Antibody variants against a glutaredoxin family protein

The target was a glutaredoxin family protein: MEKKHVDGEDRGDILIYALSTCGWCRKTKNHLKELGIAFDYIDVDLLQGEESEEVMRTVRRFNEKGSFPTIVINGKHCVVGYDIDKVREILENEPK

The starting antibody Fv, with each chain numbered sequentially: VH: QITLKESGPTLVKPTQTLTLTCTVSGFSLTDYSVHWIRQPPGKALEWLGVIYSSGNTDYNAAFMSRLTITKDNSKNQVVLTMNNMDPVDTATYYCARSNPFLGAFDYWGQGTLVTVSS VL: DIQMTQSPSSLSASVGDRVTITCKASQDIDFLLAWYQQKPGKAPKLLIYDASNLATGVPDRFSGSGYGTDFTFTISSLQPEDIATYFCQQDLYLPRTFGQGTKLEIK

The predicted pose of the binder on its target:
Amino acid sequence: MEKKHVDGEDRGDILIYALSTCGWCRKTKNHLKELGIAFDYIDVDLLQGEESEEVMRTVRRFNEKGSFPTIVINGKHCVVGYDIDKVREILENEPK
Amino acid sequence: QITLKESGPTLVKPTQTLTLTCTVSGFSLTDYSVHWIRQPPGKALEWLGVIYSSGNTDYNAAFMSRLTITKDNSKNQVVLTMNNMDPVDTATYYCARSNPFLGAFDYWGQGTLVTVSS
Amino acid sequence: DIQMTQSPSSLSASVGDRVTITCKASQDIDFLLAWYQQKPGKAPKLLIYDASNLATGVPDRFSGSGYGTDFTFTISSLQPEDIATYFCQQDLYLPRTFGQGTKLEIK
Repeated sequence: MEKKHVDGEDRGDILIYALSTCGWCRKTKNHLKELGIAFDYIDVDLLQGEESEEVMRTVRRFNEKGSFPTIVINGKHCVVGYDIDKVREILENEPK
Repeated sequence: QITLKESGPTLVKPTQTLTLTCTVSGFSLTDYSVHWIRQPPGKALEWLGVIYSSGNTDYNAAFMSRLTITKDNSKNQVVLTMNNMDPVDTATYYCARSNPFLGAFDYWGQGTLVTVSS
Repeated sequence: DIQMTQSPSSLSASVGDRVTITCKASQDIDFLLAWYQQKPGKAPKLLIYDASNLATGVPDRFSGSGYGTDFTFTISSLQPEDIATYFCQQDLYLPRTFGQGTKLEIK
């Protein structure tokens, strides 16, 4: 499974499950980049076959609706939707 | 009150290096990114690059080889350096703050016209 | 790079008229489009962000709509102070790209 990486300050492990054509997903990525925060992302709609199905099962484990963006922080905290304030709050309270 | 102001030379000879300073007030460079954008006379705006709150930069590929953006957070200054100026680089140069919630440039400097000629 | 194409390039209207300007992106930008007003010799002023949201202090005669590749900017009742060039900007991809502008004049 290939993650894409955006350089920035390492504030923790941030993984965004996204769709490449979703405006809120793109706004989330752009906002973190403007803040200078490092993160990884997967555009799930660009995956194929069994890999796509496996990633969707992972997304639904964190977010039962399977909606996007789904942001996983340090492998355990989940933020659903465009909510940068919640992401920052989690990073401040549980630095890696 | 949020303000941005560009300062620097208004006339530059071909091949010379342009250095412009954007002085900001009313917000911190540790909280917001600042972009450089230019407008050739009678033409569309062209995005040049950005310096993020972290100090990381992104540049328009068309200018990347001769463009450097730096900042000094304590002086509230963002500096554009553009090497090897050519008459086609004649434009009004703006610095602007992006607001990540808006996804747009919410405050602009007044701009400074830079003329590149012999 | 994403090309932003505006139509018309110029237009002339009377006070009180409804004015419509369109912007087309060369690829899908969802709702991530801004509209600016630029008066001669002045910096651009943000009017609309995310295709349809008014920036703070902008009169409600200005509006925007659209999604994907096709966007519309409207002035519901033109006022004398609305003489300016208007342009769109996609705010999703780098480099940020701008429409070439629509020059609006009063007849």

All structures and binding outcomes described here were computed rather than measured.

Step 1. Light-chain Asp50Trp and Tyr93Asp were assessed together, and the predicted verdict was a loss. In the starting design, which served as the template, Asp50 formed a salt bridge with target Lys27 and Tyr93 hydrogen-bonded to target Arg26. The variant could not be placed reliably on the target. Tryptophan removed the charge that had paired with the lysine, a plausible cost, but this step did not separate the two mutations.

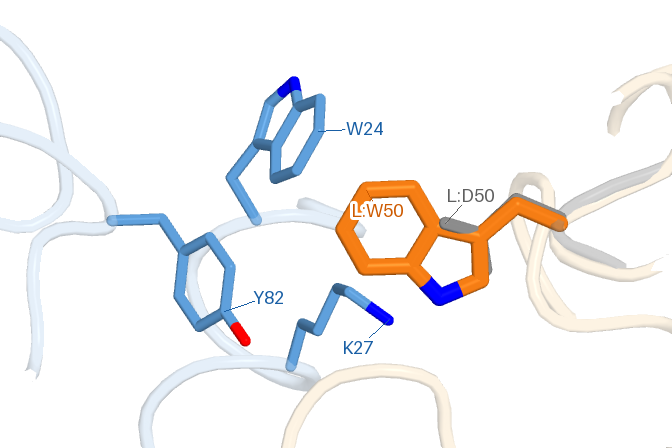
Light-chain Asp50Trp laid onto the template's pose, with the old side chain in gray, the new one in orange, and target Trp24, Lys27 and Tyr82 in blue. Here and below, any dashes link polar atoms that lie close in one sampled model; the text counts only contacts that most of the models share.

Step 2. The light-chain Phe31Leu change seemed to hurt predicted binding. The phenylalanine, in CDR-L1, had rested against Gly23 and Trp24 in a helical part of the target, and the leucine variant had no dependable binding geometry. Glycine leaves the helix backbone exposed, and a flat ring may have covered it and the adjoining tryptophan better than a branched side chain could. The template was kept.

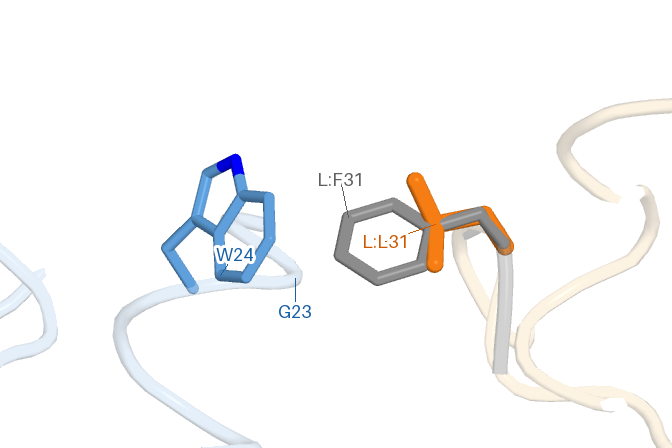
Light-chain Phe31Leu superposed on the template's pose, beside target Gly23 and Trp24.

Step 3. The heavy-chain Ser33Arg mutation was predicted to compromise affinity for the target. This CDR-H1 serine had hydrogen-bonded to target Glu34. Although arginine can pair with glutamate, no convincing arrangement of the complex emerged. The long side chain perhaps lacked room where a short hydroxyl already reached its partner, and serine stayed.

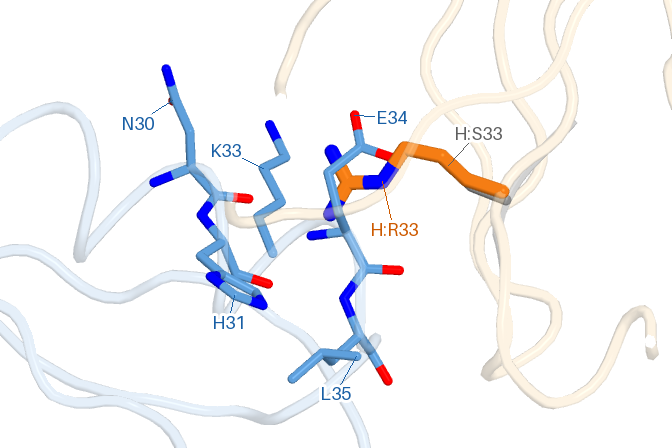
Heavy-chain Ser33Arg laid onto the template's pose, with target Asn30, His31, Lys33, Glu34 and Leu35.

Step 4. For light-chain Asp50Tyr, the computed binding outlook was negative. The CDR-L2 aspartate had been paired with target Lys27, and a neutral tyrosine could not reproduce that salt bridge. The variant's own contacts remained uncertain, so lost charge and added bulk were both possible causes, as with tryptophan in step 1. Aspartate was retained.

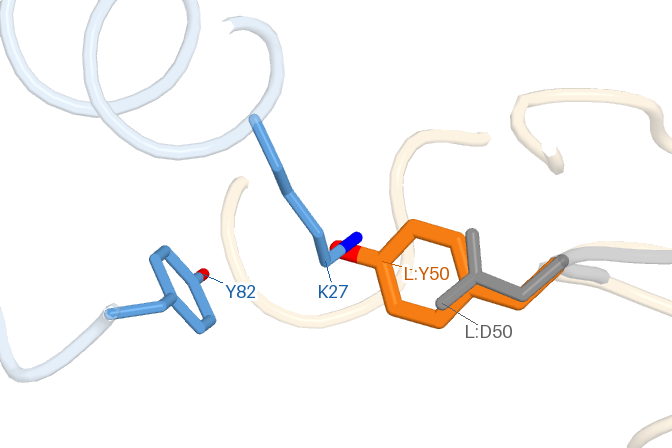
Light-chain Asp50Tyr overlaid on the template's pose, near target Lys27 and Tyr82.

Step 5. Light-chain Phe31Ser with light-chain Asp91Asn was expected to weaken the complex. Phe31 had covered target Gly23 and Trp24, whereas Asp91, in CDR-L3, had only grazed target Asn30. The variant gave no trustworthy pose. Given step 2, loss of the ring was the likelier cause, although the pair could not establish this. Neither mutation entered the template at this step.

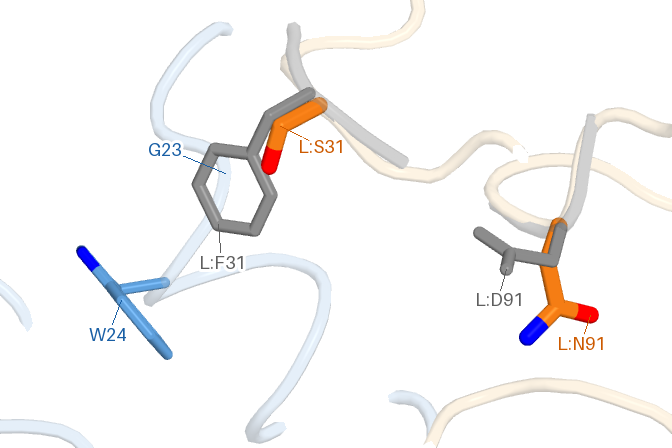
Light-chain Phe31Ser and Asp91Asn laid onto the template's pose, with target Gly23 and Trp24.

Step 6. Heavy-chain Ser33Tyr and light-chain Leu32Lys were evaluated as a pair, and the prediction was a loss. The serine had hydrogen-bonded to target Glu34, and the CDR-L1 leucine had lain against target Arg26. Their replacements could not be located with confidence. Tyrosine may have crowded a small site, or lysine may have been repelled by target Arg26 and Lys27. Both were discarded.

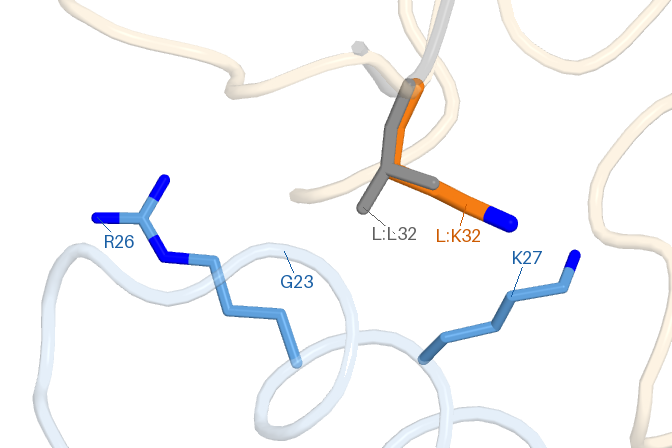
Light-chain Leu32Lys superposed on the template's pose, with target Gly23, Arg26 and Lys27.

Step 7. The light-chain Leu32Gly change appeared to harm modelled binding. It deleted the side chain that had leaned on target Arg26 and left the binding mode unresolved. Arginine offers a hydrocarbon stem as well as a charged tip, so lost nonpolar contact was a reasonable explanation, as was a more flexible loop. The template stood.

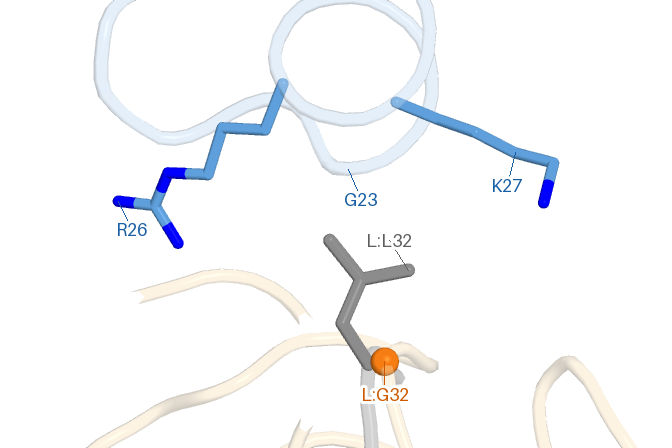
Light-chain Leu32Gly beside target Gly23, Arg26 and Lys27.

Step 8. The light-chain Leu32Ile mutation lowered predicted affinity. Isoleucine matched leucine in size and nonpolar character, but the model was too uncertain to show whether contact with target Arg26 survived. Because isoleucine branches closer to the backbone, the result suggested that shape mattered here as well as hydrophobicity. Leucine remained.

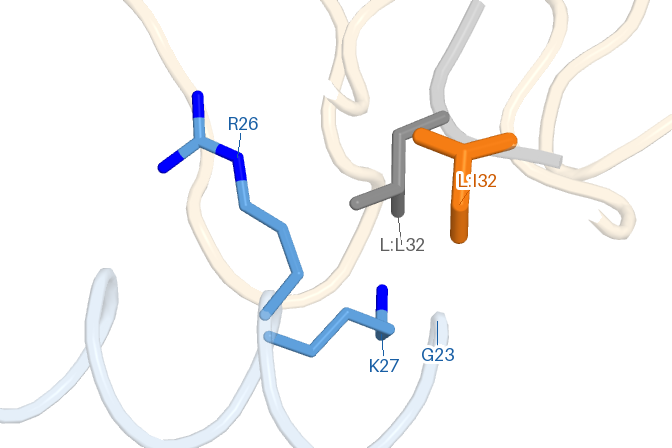
Light-chain Leu32Ile with target Gly23, Arg26 and Lys27.

Step 9. For light-chain Tyr93Ile, the predicted binding outlook was positive. The CDR-L3 tyrosine had hydrogen-bonded to target Arg26, while isoleucine only brushed that residue. The contacts did not explain the gain, though they suggested that the hydrogen bond was dispensable, as can happen when water competes for the same groups. This variant became the template.

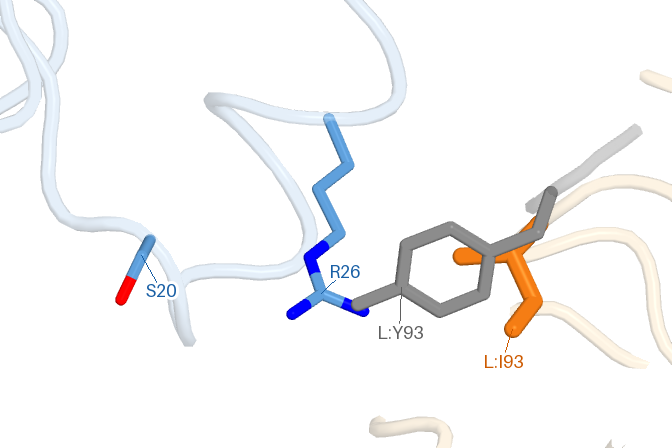
Light-chain Tyr93Ile near target Ser20 and Arg26.

Step 10. Heavy-chain Ser98Leu was expected to strengthen the complex. In CDR-H3, a hydrogen bond to target Glu34 gave way to packing against the same residue. Leucine may have filled space beside the glutamate, whose carboxylate still had polar partners in heavy-chain Ser33 and His35. The mutation was carried forward.

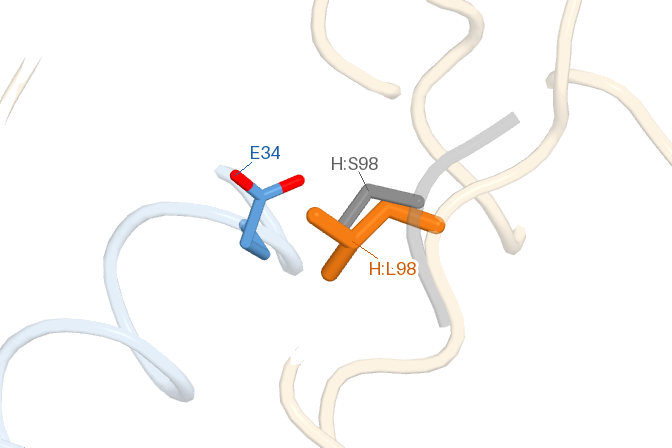
Heavy-chain Ser98Leu beside target Glu34.

Step 11. Heavy-chain His35Arg and Pro100Leu were assessed together, and the computed verdict was a large loss. His35, in CDR-H1, had hydrogen-bonded to target Glu34, and Pro100, in CDR-H3, had fitted against target His31 and Glu34. No credible pose was found for the variant. Arginine may have overfilled the space around the glutamate, or removing proline may have loosened the loop. The template was unchanged.

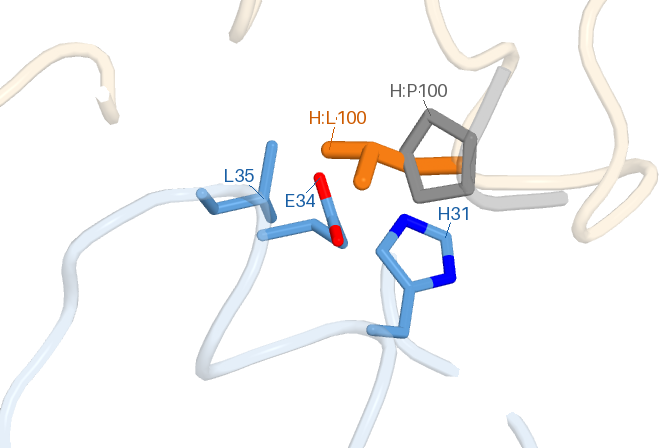
Heavy-chain Pro100Leu laid onto the template's pose, with target His31, Glu34 and Leu35.

Step 12. The light-chain Asp91Asn and Ile93Glu changes together seemed to help predicted binding. Position 91 made a backbone hydrogen bond with target Asn30 both before and after. Ile93 had held no consistent contact, Glu93 lightly touched target Arg26, and light-chain Phe31 gained packing against target Lys27. Shifting a negative charge from position 91 to 93 may have suited the nearby arginine, but neither mutation could be credited alone. Both joined the template.

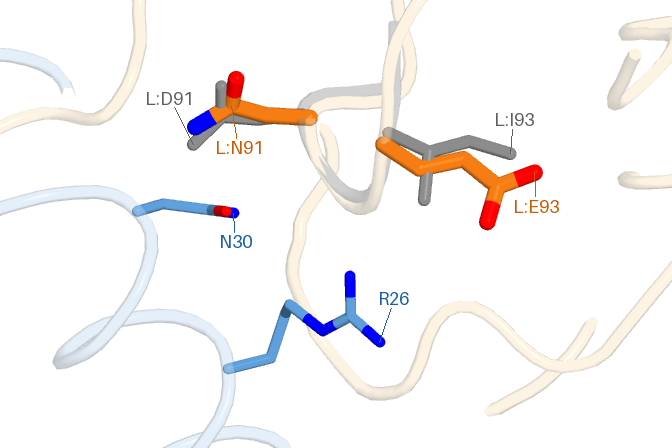
Light-chain Asp91Asn and Ile93Glu with target Arg26 and Asn30.

Step 13. Heavy-chain Pro100Ser with light-chain Asp50Glu was predicted to compromise affinity severely. Serine kept proline's contact with target His31 but lost the one with Glu34. The longer glutamate preserved the salt bridge to target Lys27 and also lay against it, while light-chain Phe31 lost its packing on that lysine. Removal of the proline was common to this step and step 11, which made it a suspect, though it was never tested alone. The pair was rejected.

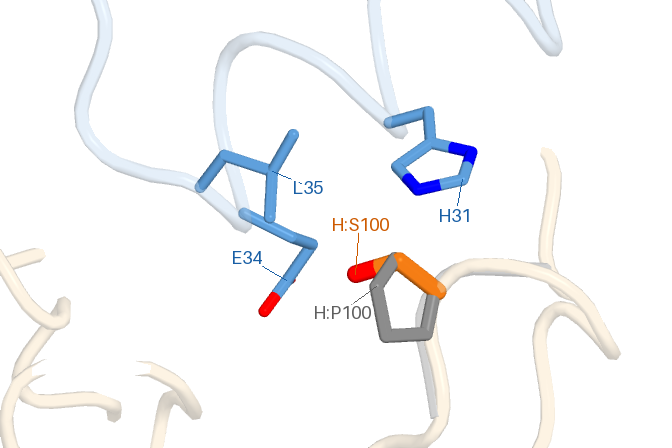
Heavy-chain Pro100Ser beside target His31, Glu34 and Leu35.

Step 14. For heavy-chain Ser53Val with light-chain Asp30Ser, the modelled binding outlook was positive. In CDR-H2, valine exchanged a hydrogen bond to the backbone of target Leu35 for packing against that residue. In CDR-L1, serine gave up aspartate's packing and hydrogen bond at the backbone of target Gly23, keeping only a glancing contact. Elsewhere, light-chain Leu92 gained a backbone hydrogen bond and light-chain Glu93 a salt bridge, both with target Arg26, while light-chain Arg96 lost a salt bridge to target Glu34. The benefit may therefore have come partly from a resettling of the interface. Both mutations were adopted.

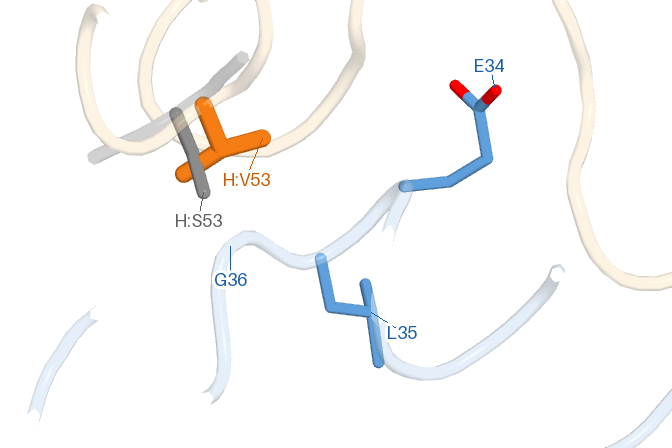
Heavy-chain Ser53Val with target Glu34, Leu35 and Gly36.

Step 15. Heavy-chain Tyr52Trp with light-chain Phe31Leu was expected to weaken the complex greatly. The CDR-H2 tryptophan lay against target Lys33 and Glu34, as tyrosine had, while leucine kept contact with target Trp24 but lost Gly23. Phe31Leu had been unfavorable alone in step 2 and probably contributed again. The contacts did not reveal whether the larger heavy-chain ring added to the cost. The template was retained.

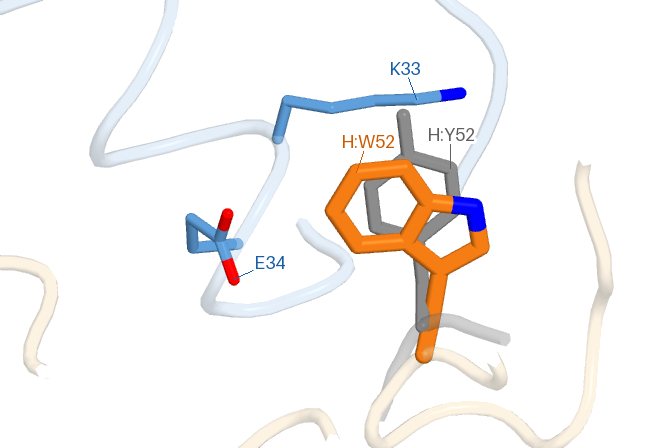
Heavy-chain Tyr52Trp beside target Lys33 and Glu34.

Step 16. Light-chain Leu32Tyr was evaluated, and the predicted verdict was a large loss. In this template, leucine only skimmed target Gly23, Arg26 and Lys27, yet the tyrosine variant had no well-defined placement. Together with the lysine, glycine and isoleucine variants, this suggested a site matched to leucine's shape, or a role for leucine in supporting its own loop. The mutation was dropped.

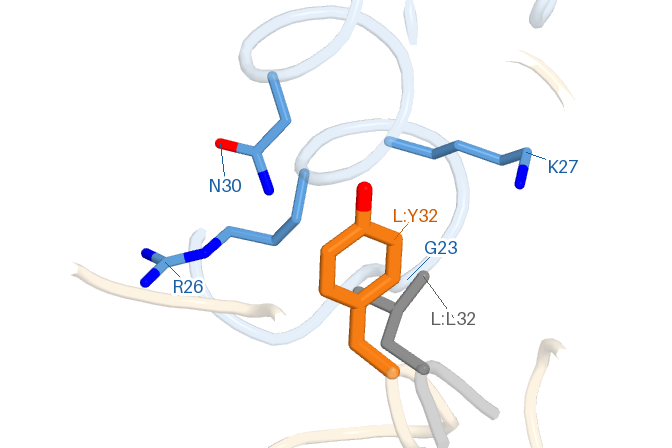
Light-chain Leu32Tyr with target Gly23, Arg26, Lys27 and Asn30.

The best design overall was the template from step 14, predicted to bind far better than the start, with a confidently modelled interface. It carried heavy-chain Ser53Val and Ser98Leu and light-chain Asp30Ser, Asp91Asn and Tyr93Glu.

Its sequence was: VH: QITLKESGPTLVKPTQTLTLTCTVSGFSLTDYSVHWIRQPPGKALEWLGVIYVSGNTDYNAAFMSRLTITKDNSKNQVVLTMNNMDPVDTATYYCARLNPFLGAFDYWGQGTLVTVSS VL: DIQMTQSPSSLSASVGDRVTITCKASQDISFLLAWYQQKPGKAPKLLIYDASNLATGVPDRFSGSGYGTDFTFTISSLQPEDIATYFCQQNLELPRTFGQGTKLEIK

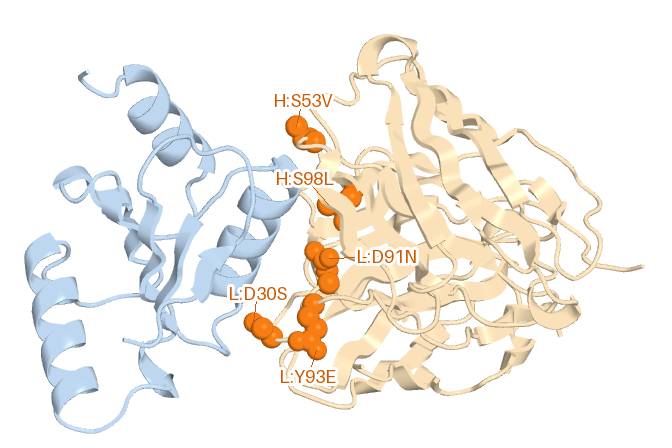
The whole final complex, with the target in pale blue, the binder in pale orange and the side chains that differ from the start as orange spheres.

The predictions favored a binder that met this largely helical surface with well-placed charges and close packing. Around target Glu34, they favored hydrogen bonds from heavy-chain Ser33 and His35, with packing from heavy-chain Tyr52, Leu98 and Pro100. Nearby, heavy-chain Val53 and Ser54 covered target Leu35 and Gly36, and heavy-chain Phe101 lay against target His31 while its backbone hydrogen-bonded to target Lys27.

The favored partners for the target's basic residues were acidic: light-chain Asp50 for Lys27, light-chain Glu93 for Arg26 and heavy-chain Asp58 for Lys33, although the last was never varied. In the light chain, the predictions also favored phenylalanine at 31, over target Gly23 and Trp24, and leucine at 32, with backbone hydrogen bonds from positions 91 and 92 to target Asn30.

They disfavored bulky residues at heavy-chain 33, aromatic residues at light-chain 50, loss of the ring at light-chain 31 and every replacement tried at light-chain 32. Mutations at heavy-chain His35, Tyr52 and Pro100 also warranted caution, though their large predicted losses all came in pairs.